Q: What surface of the target does this binder cover?

A: A mostly helical patch on the molecular chaperone DnaJ from Pasteurellaceae, where charged and polar side chains lie beside aromatic ones. The target sequence may be just one domain of the protein, and the binder is a 90-residue minibinder. The structures are computed, and every effect on binding is a prediction from the modelled interface, with nothing measured.

Q: Here is the target: MKKLIAVLACALSVSAFGATEKAQREIEEAMSGDYQKLRNVAFAMRDGTFGHDKNPISACALRKVILLIHPDKADVGDYANEYHDCGKLSMQDSMEAWNVALQSIPIILKYKK

And here is the starting binder, our first working design: MSDYEKAEKILNWILENADDEFKELRSAIKILFAIIDGDGLKMEDLSRDDIGSLIVKLESAQKKEKKLPKKIKKAVKKALKVLKKILAEM

The predicted pose of the binder on its target:
């Protein structure tokens, strides 16, 4: 939990300044690894909606996390969303999105089960 | 009729009436219906991500597919209005 918060806080460190309390709770709840909660946070971070700050790198990272930790639930929409959200990033930002995803996955999986 | 029922009706109408050449528009709607059918869901069961992602894809299709017939354009605008109302209440 603290490591997941730290990873998300690093990706969100600038955005935490502007994020609402509700958005912060959504991020915390998504740290459980819940399929729908992760997707809803990814959408909100992409464009900065529902009280979240815009964070396209983190949105892309969460799309990758969803595909990797929920292969049984992932559908055509999830693959389309990863393609769309990650395809907007520069090469450097895409590398960072991968770093965030790969650092986040072991932490989420530990708390998911 | 609920907003979910309105949106579903309009989206079905678009899919039935938009020519096969309008692939981006049709794909956006087909993805949503595949999610519903694949998970045994109703429109009311869709998440914020599902509805929001559809809105983004419909808006993208409007920008890319300039040759859309007037009736289809009107239907897309109507669907977007209803979908955005649904999203705002989530």
């Amino acid at each position: 939990m603290k490591k997941l918060i730290a990873v998300l806080a690093c990706a969100l460190s600038v955005s935490a300044f502007g994020a609402t309390e509700k958005a912060q709770r959504e991020i915390e709840e998504a740290m459980s690894g819940d399929y729908q909660k992760l997707r809803n946070v990814a959408f909100a971070m992409r464009d900065g909606t529902f009280g979240h700050d815009k964070n396209p790198i983190s949105a892309c990272a969460l799309r990758k996390v969803i595909l990797l930790i929920h292969p049984d639930k992932a559908d055509v929409g999830d693959y389309a969303n990863e393609y769309h959200d990650c395809g907007k990033l520069s090469m450097q930002d895409s590398m960072e999105a991968w770093n965030v995803a790969l650092q986040s996955i072991p932490i989420i999986l530990k708390y998911k089960k | 009729m609920s907003d979910y029922e309105k949106a579903e009706k309009i989206l079905n109408w678009i899919l039935e009436n938009a020519d096969d050449e309008f692939k981006e528009l049709r794909s956006a709607i087909k993805i949503l219906f595949a999610i519903i059918d694949g998970d045994g869901l109703k429109m009311e069961d869709l998440s914020r991500d599902d509805i929001g992602s559809l809105i983004v894809k419909l808006e993208s299709a409007q920008k890319k597919e300039k040759k859309l017939p007037k009736k289809i354009k009107k239907a897309v605008k109507k669907a977007l209005k209803v979908l955005k109302k649904i999203l705002a209440e989530m």

What does I35F do in the binder's second helix?

A: It is predicted to be very harmful. The binder's I35 rests against target G77, whereas the mutant cannot be placed reliably on the target. A rigid phenyl ring may be too bulky for that spot, though this is only an inference.

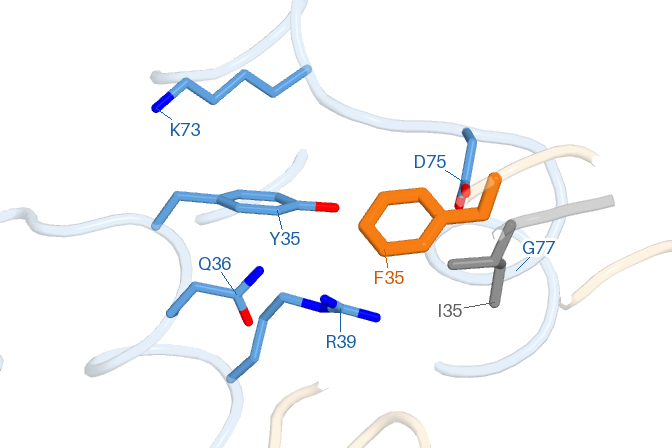
I35F near target D75 and G77, with the old side chain gray, the new one orange and target residues blue. Only one of the repeated predictions is pictured each time, with dashes for its possible hydrogen bonds; the discussion ignores those that don't recur across predictions.

Q: What about D39Y/K57S, in the second and third helices?

A: This pair is predicted to be very harmful too. Binder D39 lies near the like-charged target D75, and binder K57 hydrogen-bonds to target N81. Serine may be too short to keep that bond, but the mutant's position is uncertain and neither mutation can be blamed alone.

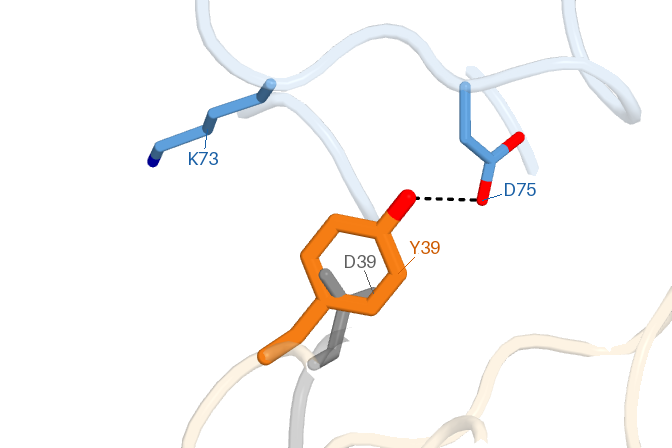
D39Y with target K73 and D75.

Q: How does D49P fare, near the start of the third helix?

A: It is predicted to be severely harmful. Binder D49 forms salt bridges with target R39 and R63, lies against R39 and F43, and hydrogen-bonds through its backbone to N40. Proline has neither the charge nor a backbone amide hydrogen, which may explain why no dependable complex emerges.

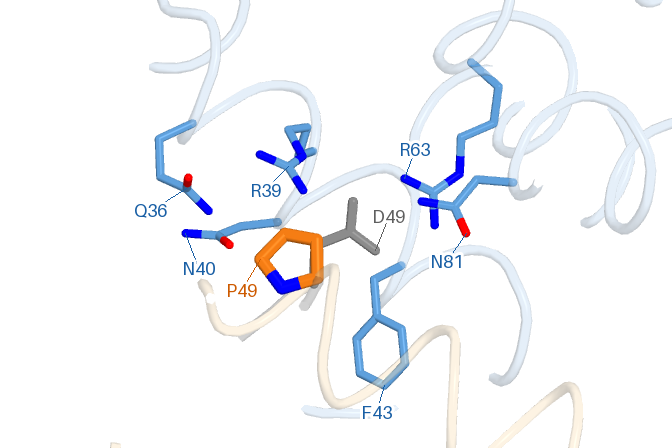
D49P among target R39, N40, F43 and R63.

Q: And R48K, next door?

A: Although it keeps the charge, it is predicted to be very harmful. Binder R48 makes a salt bridge with target E26, hydrogen-bonds to the backbone of N40, and nestles against N40 and F50. The mutant has no clear placement, suggesting that lysine's amine cannot stand in for arginine's broad, flat guanidinium group.

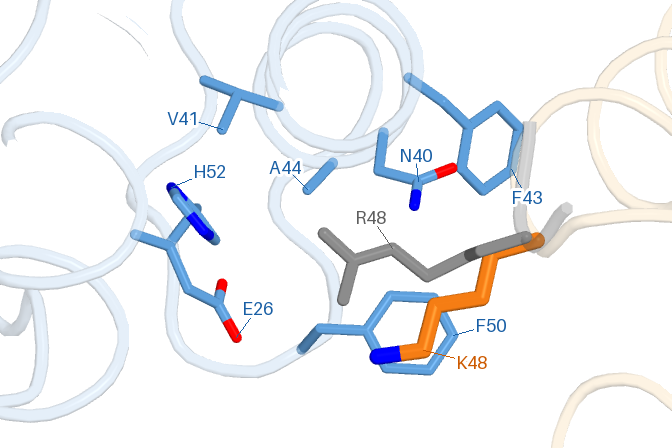
R48K with target E26, N40 and F50.

Q: What happens with R48Y?

A: Tyrosine is also predicted to be very harmful, and the binding arrangement becomes uncertain. Its ring could in principle lie against target F50, but it cannot reproduce arginine's salt bridge to E26. A flat side chain alone seems insufficient.

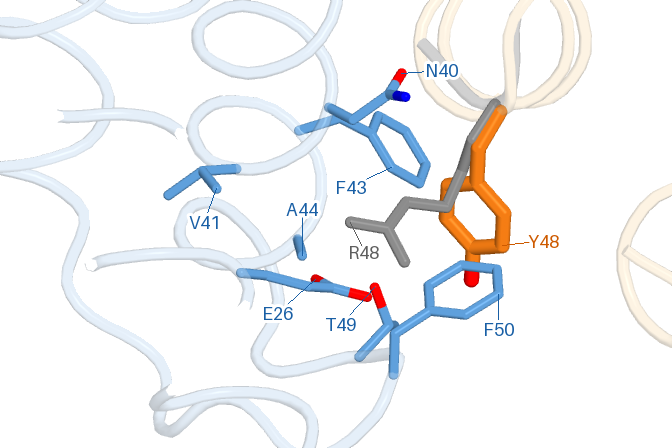
R48Y overlaid on the earlier design's pose, with target E26, F43 and F50.

Q: Further along the third helix, what does G52F do?

A: The prediction is that it is strongly harmful. Binder G52 only grazes target F43, and with phenylalanine there the complex is poorly defined. Glycine may matter because it takes up so little room, letting the helix approach the target closely.

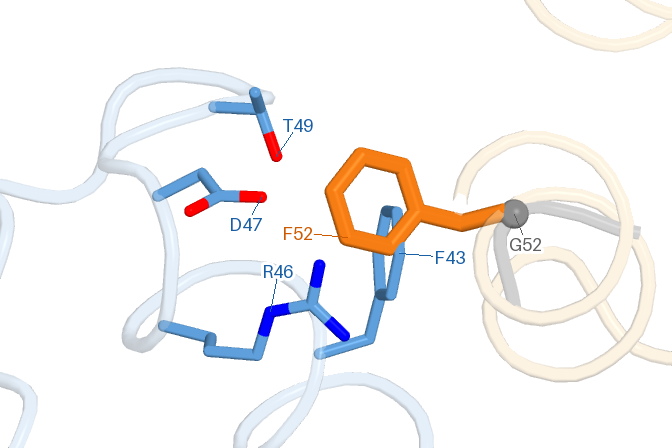
G52F overlaid on the earlier design's pose, beside target F43 and R46.

Q: How about D50E?

A: That small change is predicted to be very harmful. Binder D50, in the third helix, forms a salt bridge with target R39. Glutamate carries the same charge one carbon further out, yet gives no trustworthy placement, so the reach of the acid may matter.

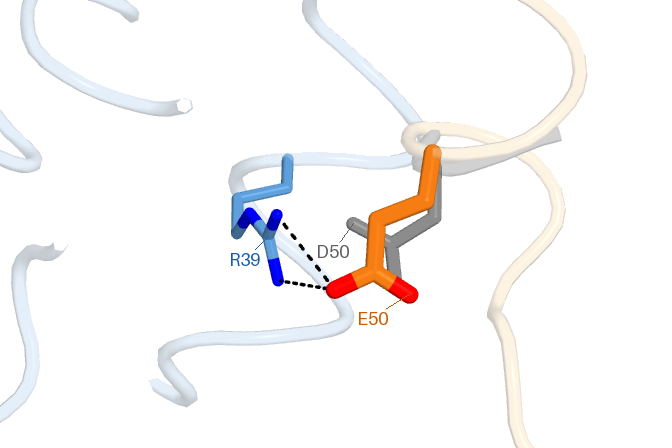
D50E beside target R39.

Q: What is the outcome for K57W?

A: It is predicted to be harmful, though less so than the earlier mutants. Tryptophan replaces the flexible lysine that hydrogen-bonds to target N81, and its own contacts cannot be assigned. A large, stiff ring probably suits this polar contact poorly.

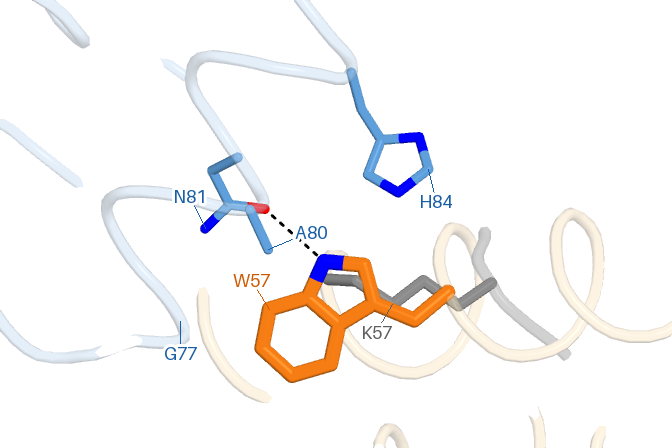
K57W with target G77, N81 and H84.

Q: And R48E?

A: Reversing this charge is predicted to be severely harmful. Where arginine pairs with target E26, glutamate would bring one acid toward another. Repulsion is plausible, although there is no reliable mutant complex to show it.

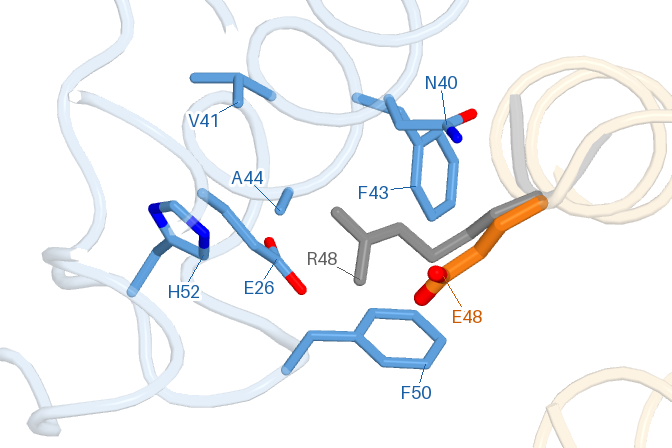
R48E overlaid on the earlier design's pose, with target E26, N40 and F50.

Q: What if two neighbours change together, as in R48I/D49Y?

A: The combination is predicted to be very harmful and leaves the binder without a settled position. It removes the charges that pair with target E26, R39 and R63. Those losses are a likely cause, but each mutation's share is unknown.

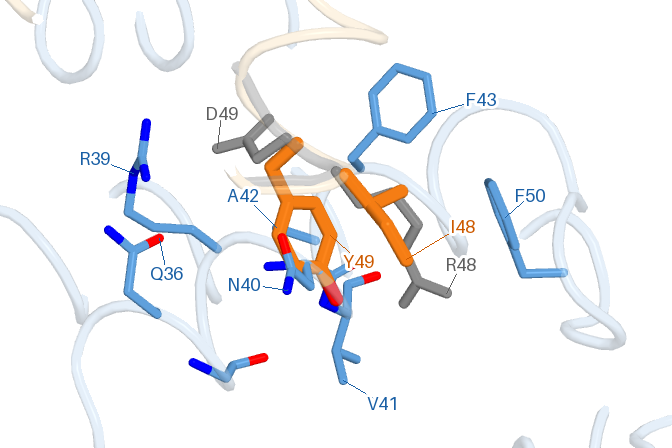
R48I/D49Y overlaid on the earlier design's pose, with target R39, N40, F43 and F50.

Q: What does K57R do?

A: This mutation is predicted to be helpful, and it enters the working design. Arginine keeps the hydrogen bond to target N81 and adds one to the backbone of G77. Nearby, binder V56 gains contact with target H84. The guanidinium group can donate hydrogen bonds in several directions, which probably lets it bridge this site better than lysine or tryptophan.

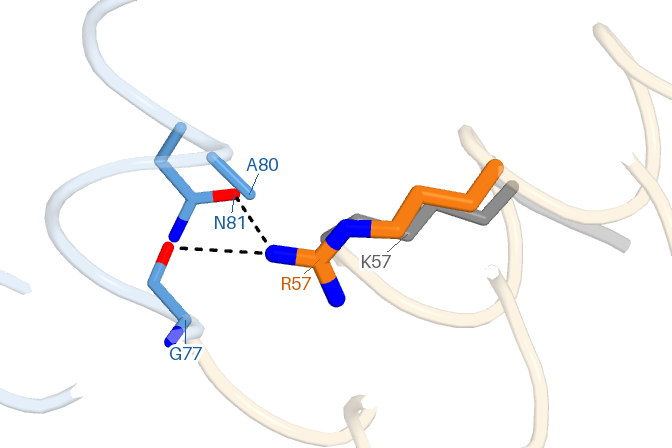
K57R with target G77, A80 and N81.

Q: With K57R in place, how does R48Y fare?

A: Once again it is predicted to be very harmful, with no convincing bound arrangement. The added hydrogen bond from binder R57 apparently cannot make up for losing the links from R48 to target E26 and N40.

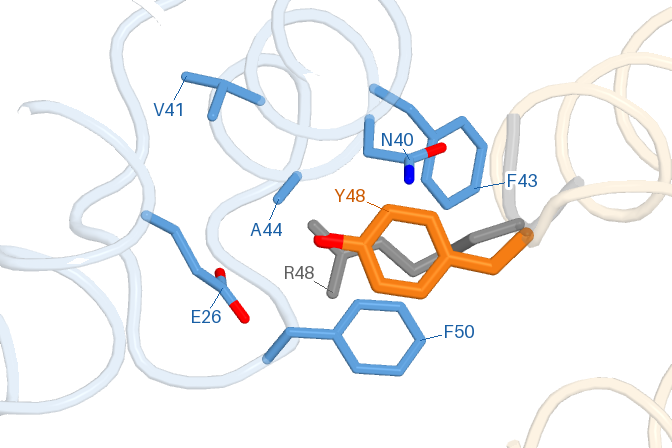
R48Y with target E26, N40, F43 and F50.

Q: And R48L/D50L?

A: Together they are predicted to be strongly harmful. Leucines cannot form the salt bridges from binder R48 to target E26 or from binder D50 to target R39, and how the mutant would sit is unclear. Hydrophobic bulk seems a poor substitute, though the two effects cannot be separated.

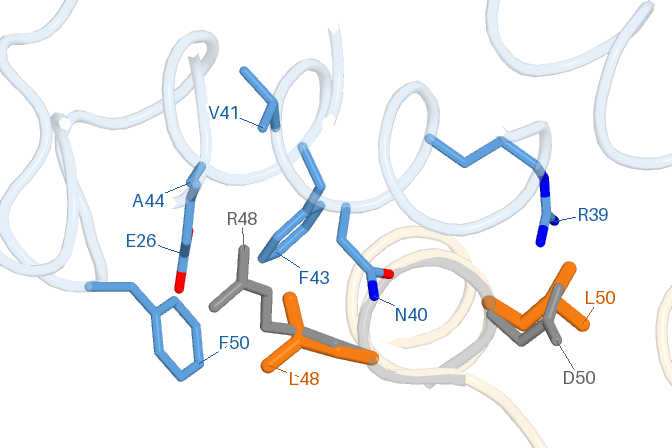
R48L/D50L overlaid on the earlier design's pose, with target E26, R39 and F50.

Q: Back in the second helix, what about I35H?

A: Histidine is predicted to be helpful, so I35H joins K57R in the working design. Before the change, binder I35 only brushes target D75, V76 and G77, whereas H35 hydrogen-bonds to D75. A smaller, polar ring may therefore suit a site where phenylalanine does not.

Other contacts shift too. Binder R48 gains contact with target F43 and a hydrogen bond from its own backbone to N40. Binder D39 is no longer close to target D75, and binder S47 loses its hydrogen bond to target R39.

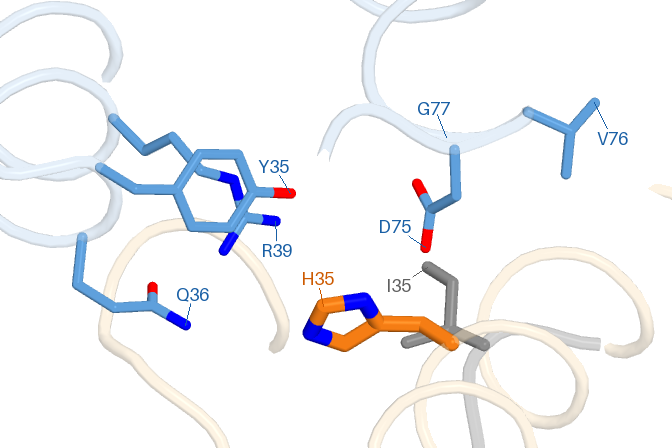
I35H with target D75, V76 and G77.

Q: How does R48K do in this working design?

A: It is still predicted to be very harmful, and this time the contacts can be compared. Lysine keeps the salt bridge to target E26, the contacts with N40 and F50, and the bond from its own backbone to N40. However, it loses the hydrogen bond to the backbone of N40 and the contact with F43, and it sits near the positive target K22. Arginine's shape and hydrogen bonding thus appear to matter beyond its charge.

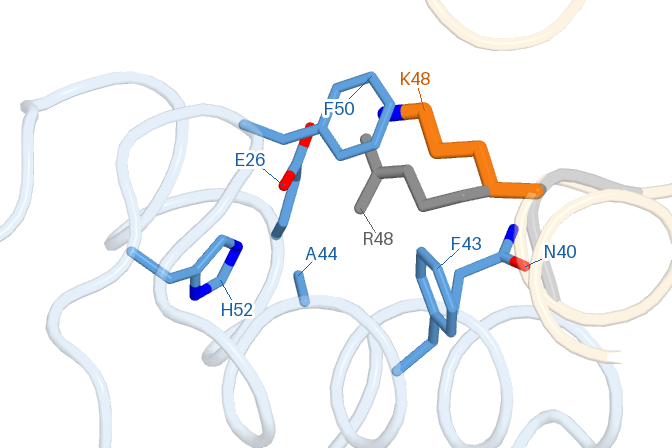
R48K among target E26, N40, F43 and F50.

Q: What comes of D39N/S60E, in the second and third helices?

A: The pair is predicted to be helpful, and both mutations are carried forward. Neither binder D39 nor S60 has a consistent target contact beforehand. Afterwards, N39 just skims target D75, and E60 lightly meets target H84. Removing an acid in the vicinity of D75 might help, but such faint contacts do not explain the gain, and neither mutation can take the credit alone.

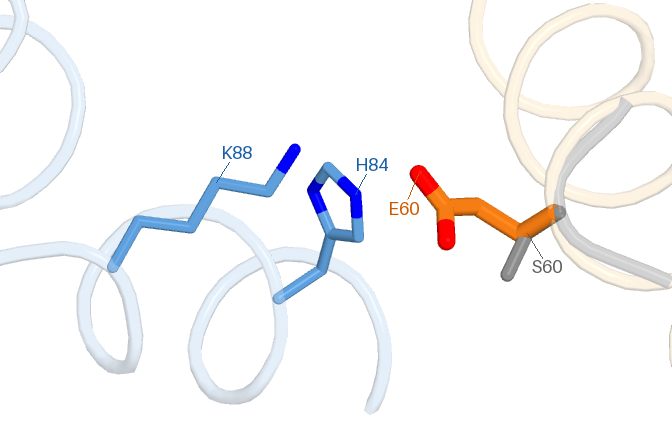
S60E with target H84 and K88.

Q: What about D50K?

A: It is predicted to be severely harmful, and the binder's placement becomes unreliable. Lysine puts a positive charge where aspartate pairs with target R39. Taken with D50E, this suggests that the position needs both a negative charge and a short side chain.

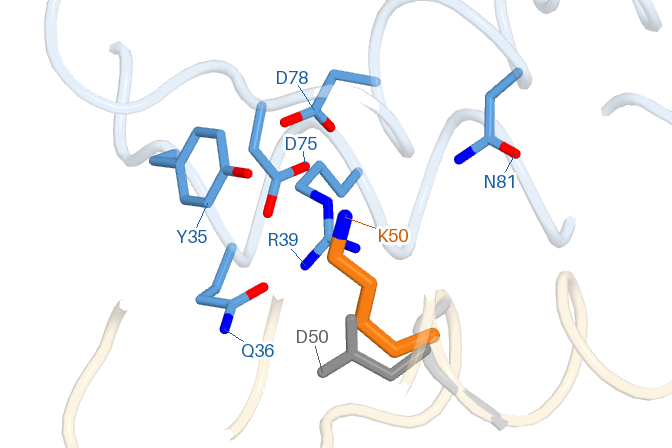
D50K overlaid on the earlier design's pose, with target R39, D75 and D78.

Q: And D49N?

A: This one is predicted to be harmless, with about the same result as the working design, which keeps D49. Asparagine retains the backbone hydrogen bond to target N40 and the contact with R39. It gives up the salt bridges and the contact with F43, but hydrogen-bonds to R63 and no longer sets a negative charge near D78. These changes may roughly cancel. Losing the charge alone therefore seems unlikely to explain D49P.

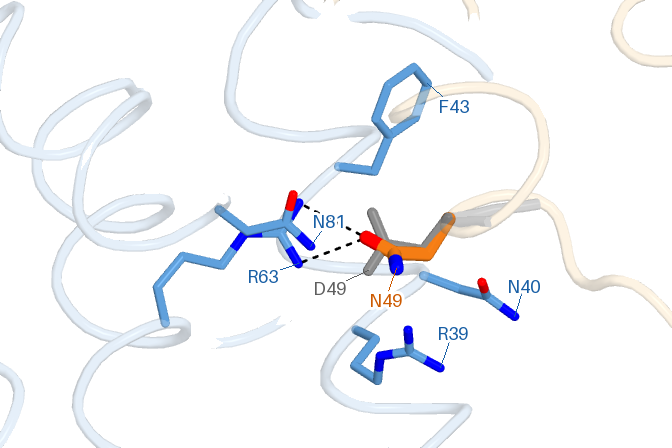
D49N with target R39, N40, F43 and R63.

Q: Which design ranks best overall?

A: The one carrying I35H/D39N/K57R/S60E. It is predicted to bind far better than the start, and its interface is modelled with confidence.

Its sequence is: MSDYEKAEKILNWILENADDEFKELRSAIKILFAHIDGNGLKMEDLSRDDIGSLIVRLEEAQKKEKKLPKKIKKAVKKALKVLKKILAEM

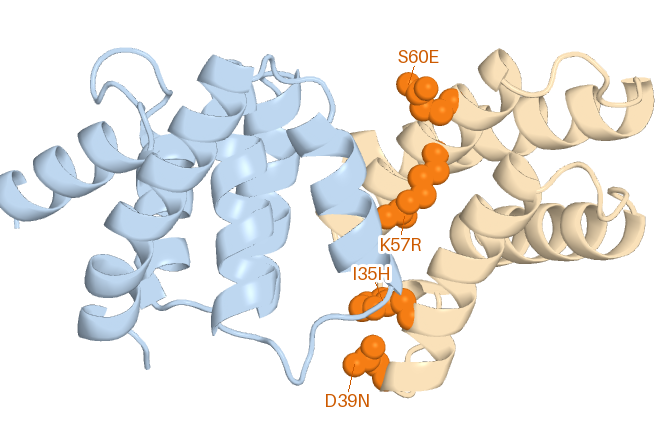
The whole final complex, with the target pale blue, the binder pale orange and the side chains that differ from the start as orange spheres.

Q: So what does this target want from a binder?

A: The predictions favor an interface built around the start of the binder's third helix. Position 48 calls for arginine, which pairs with target E26, hydrogen-bonds to N40 and lies against F43 and F50. Position 49 takes a short polar side chain, aspartate or asparagine, toward target R39 and R63. Position 50 favors aspartate against target R39, and position 52 does far better as glycine than as phenylalanine.

Around that core, they favor hydrogen bonding: arginine at binder position 57 for target G77 and N81, and histidine at binder position 35 for target D75. Binder N39 and E60 are favored as a pair. Binder I31, V56 and L87 add nonpolar contacts, and S47 and S53 add hydrogen bonds, although no mutant tests them.

The predictions argue against replacing binder R48, even with lysine, putting proline at 49, lengthening the acid or reversing the charge at 50, and placing bulky hydrophobic rings at 35, 52 or 57.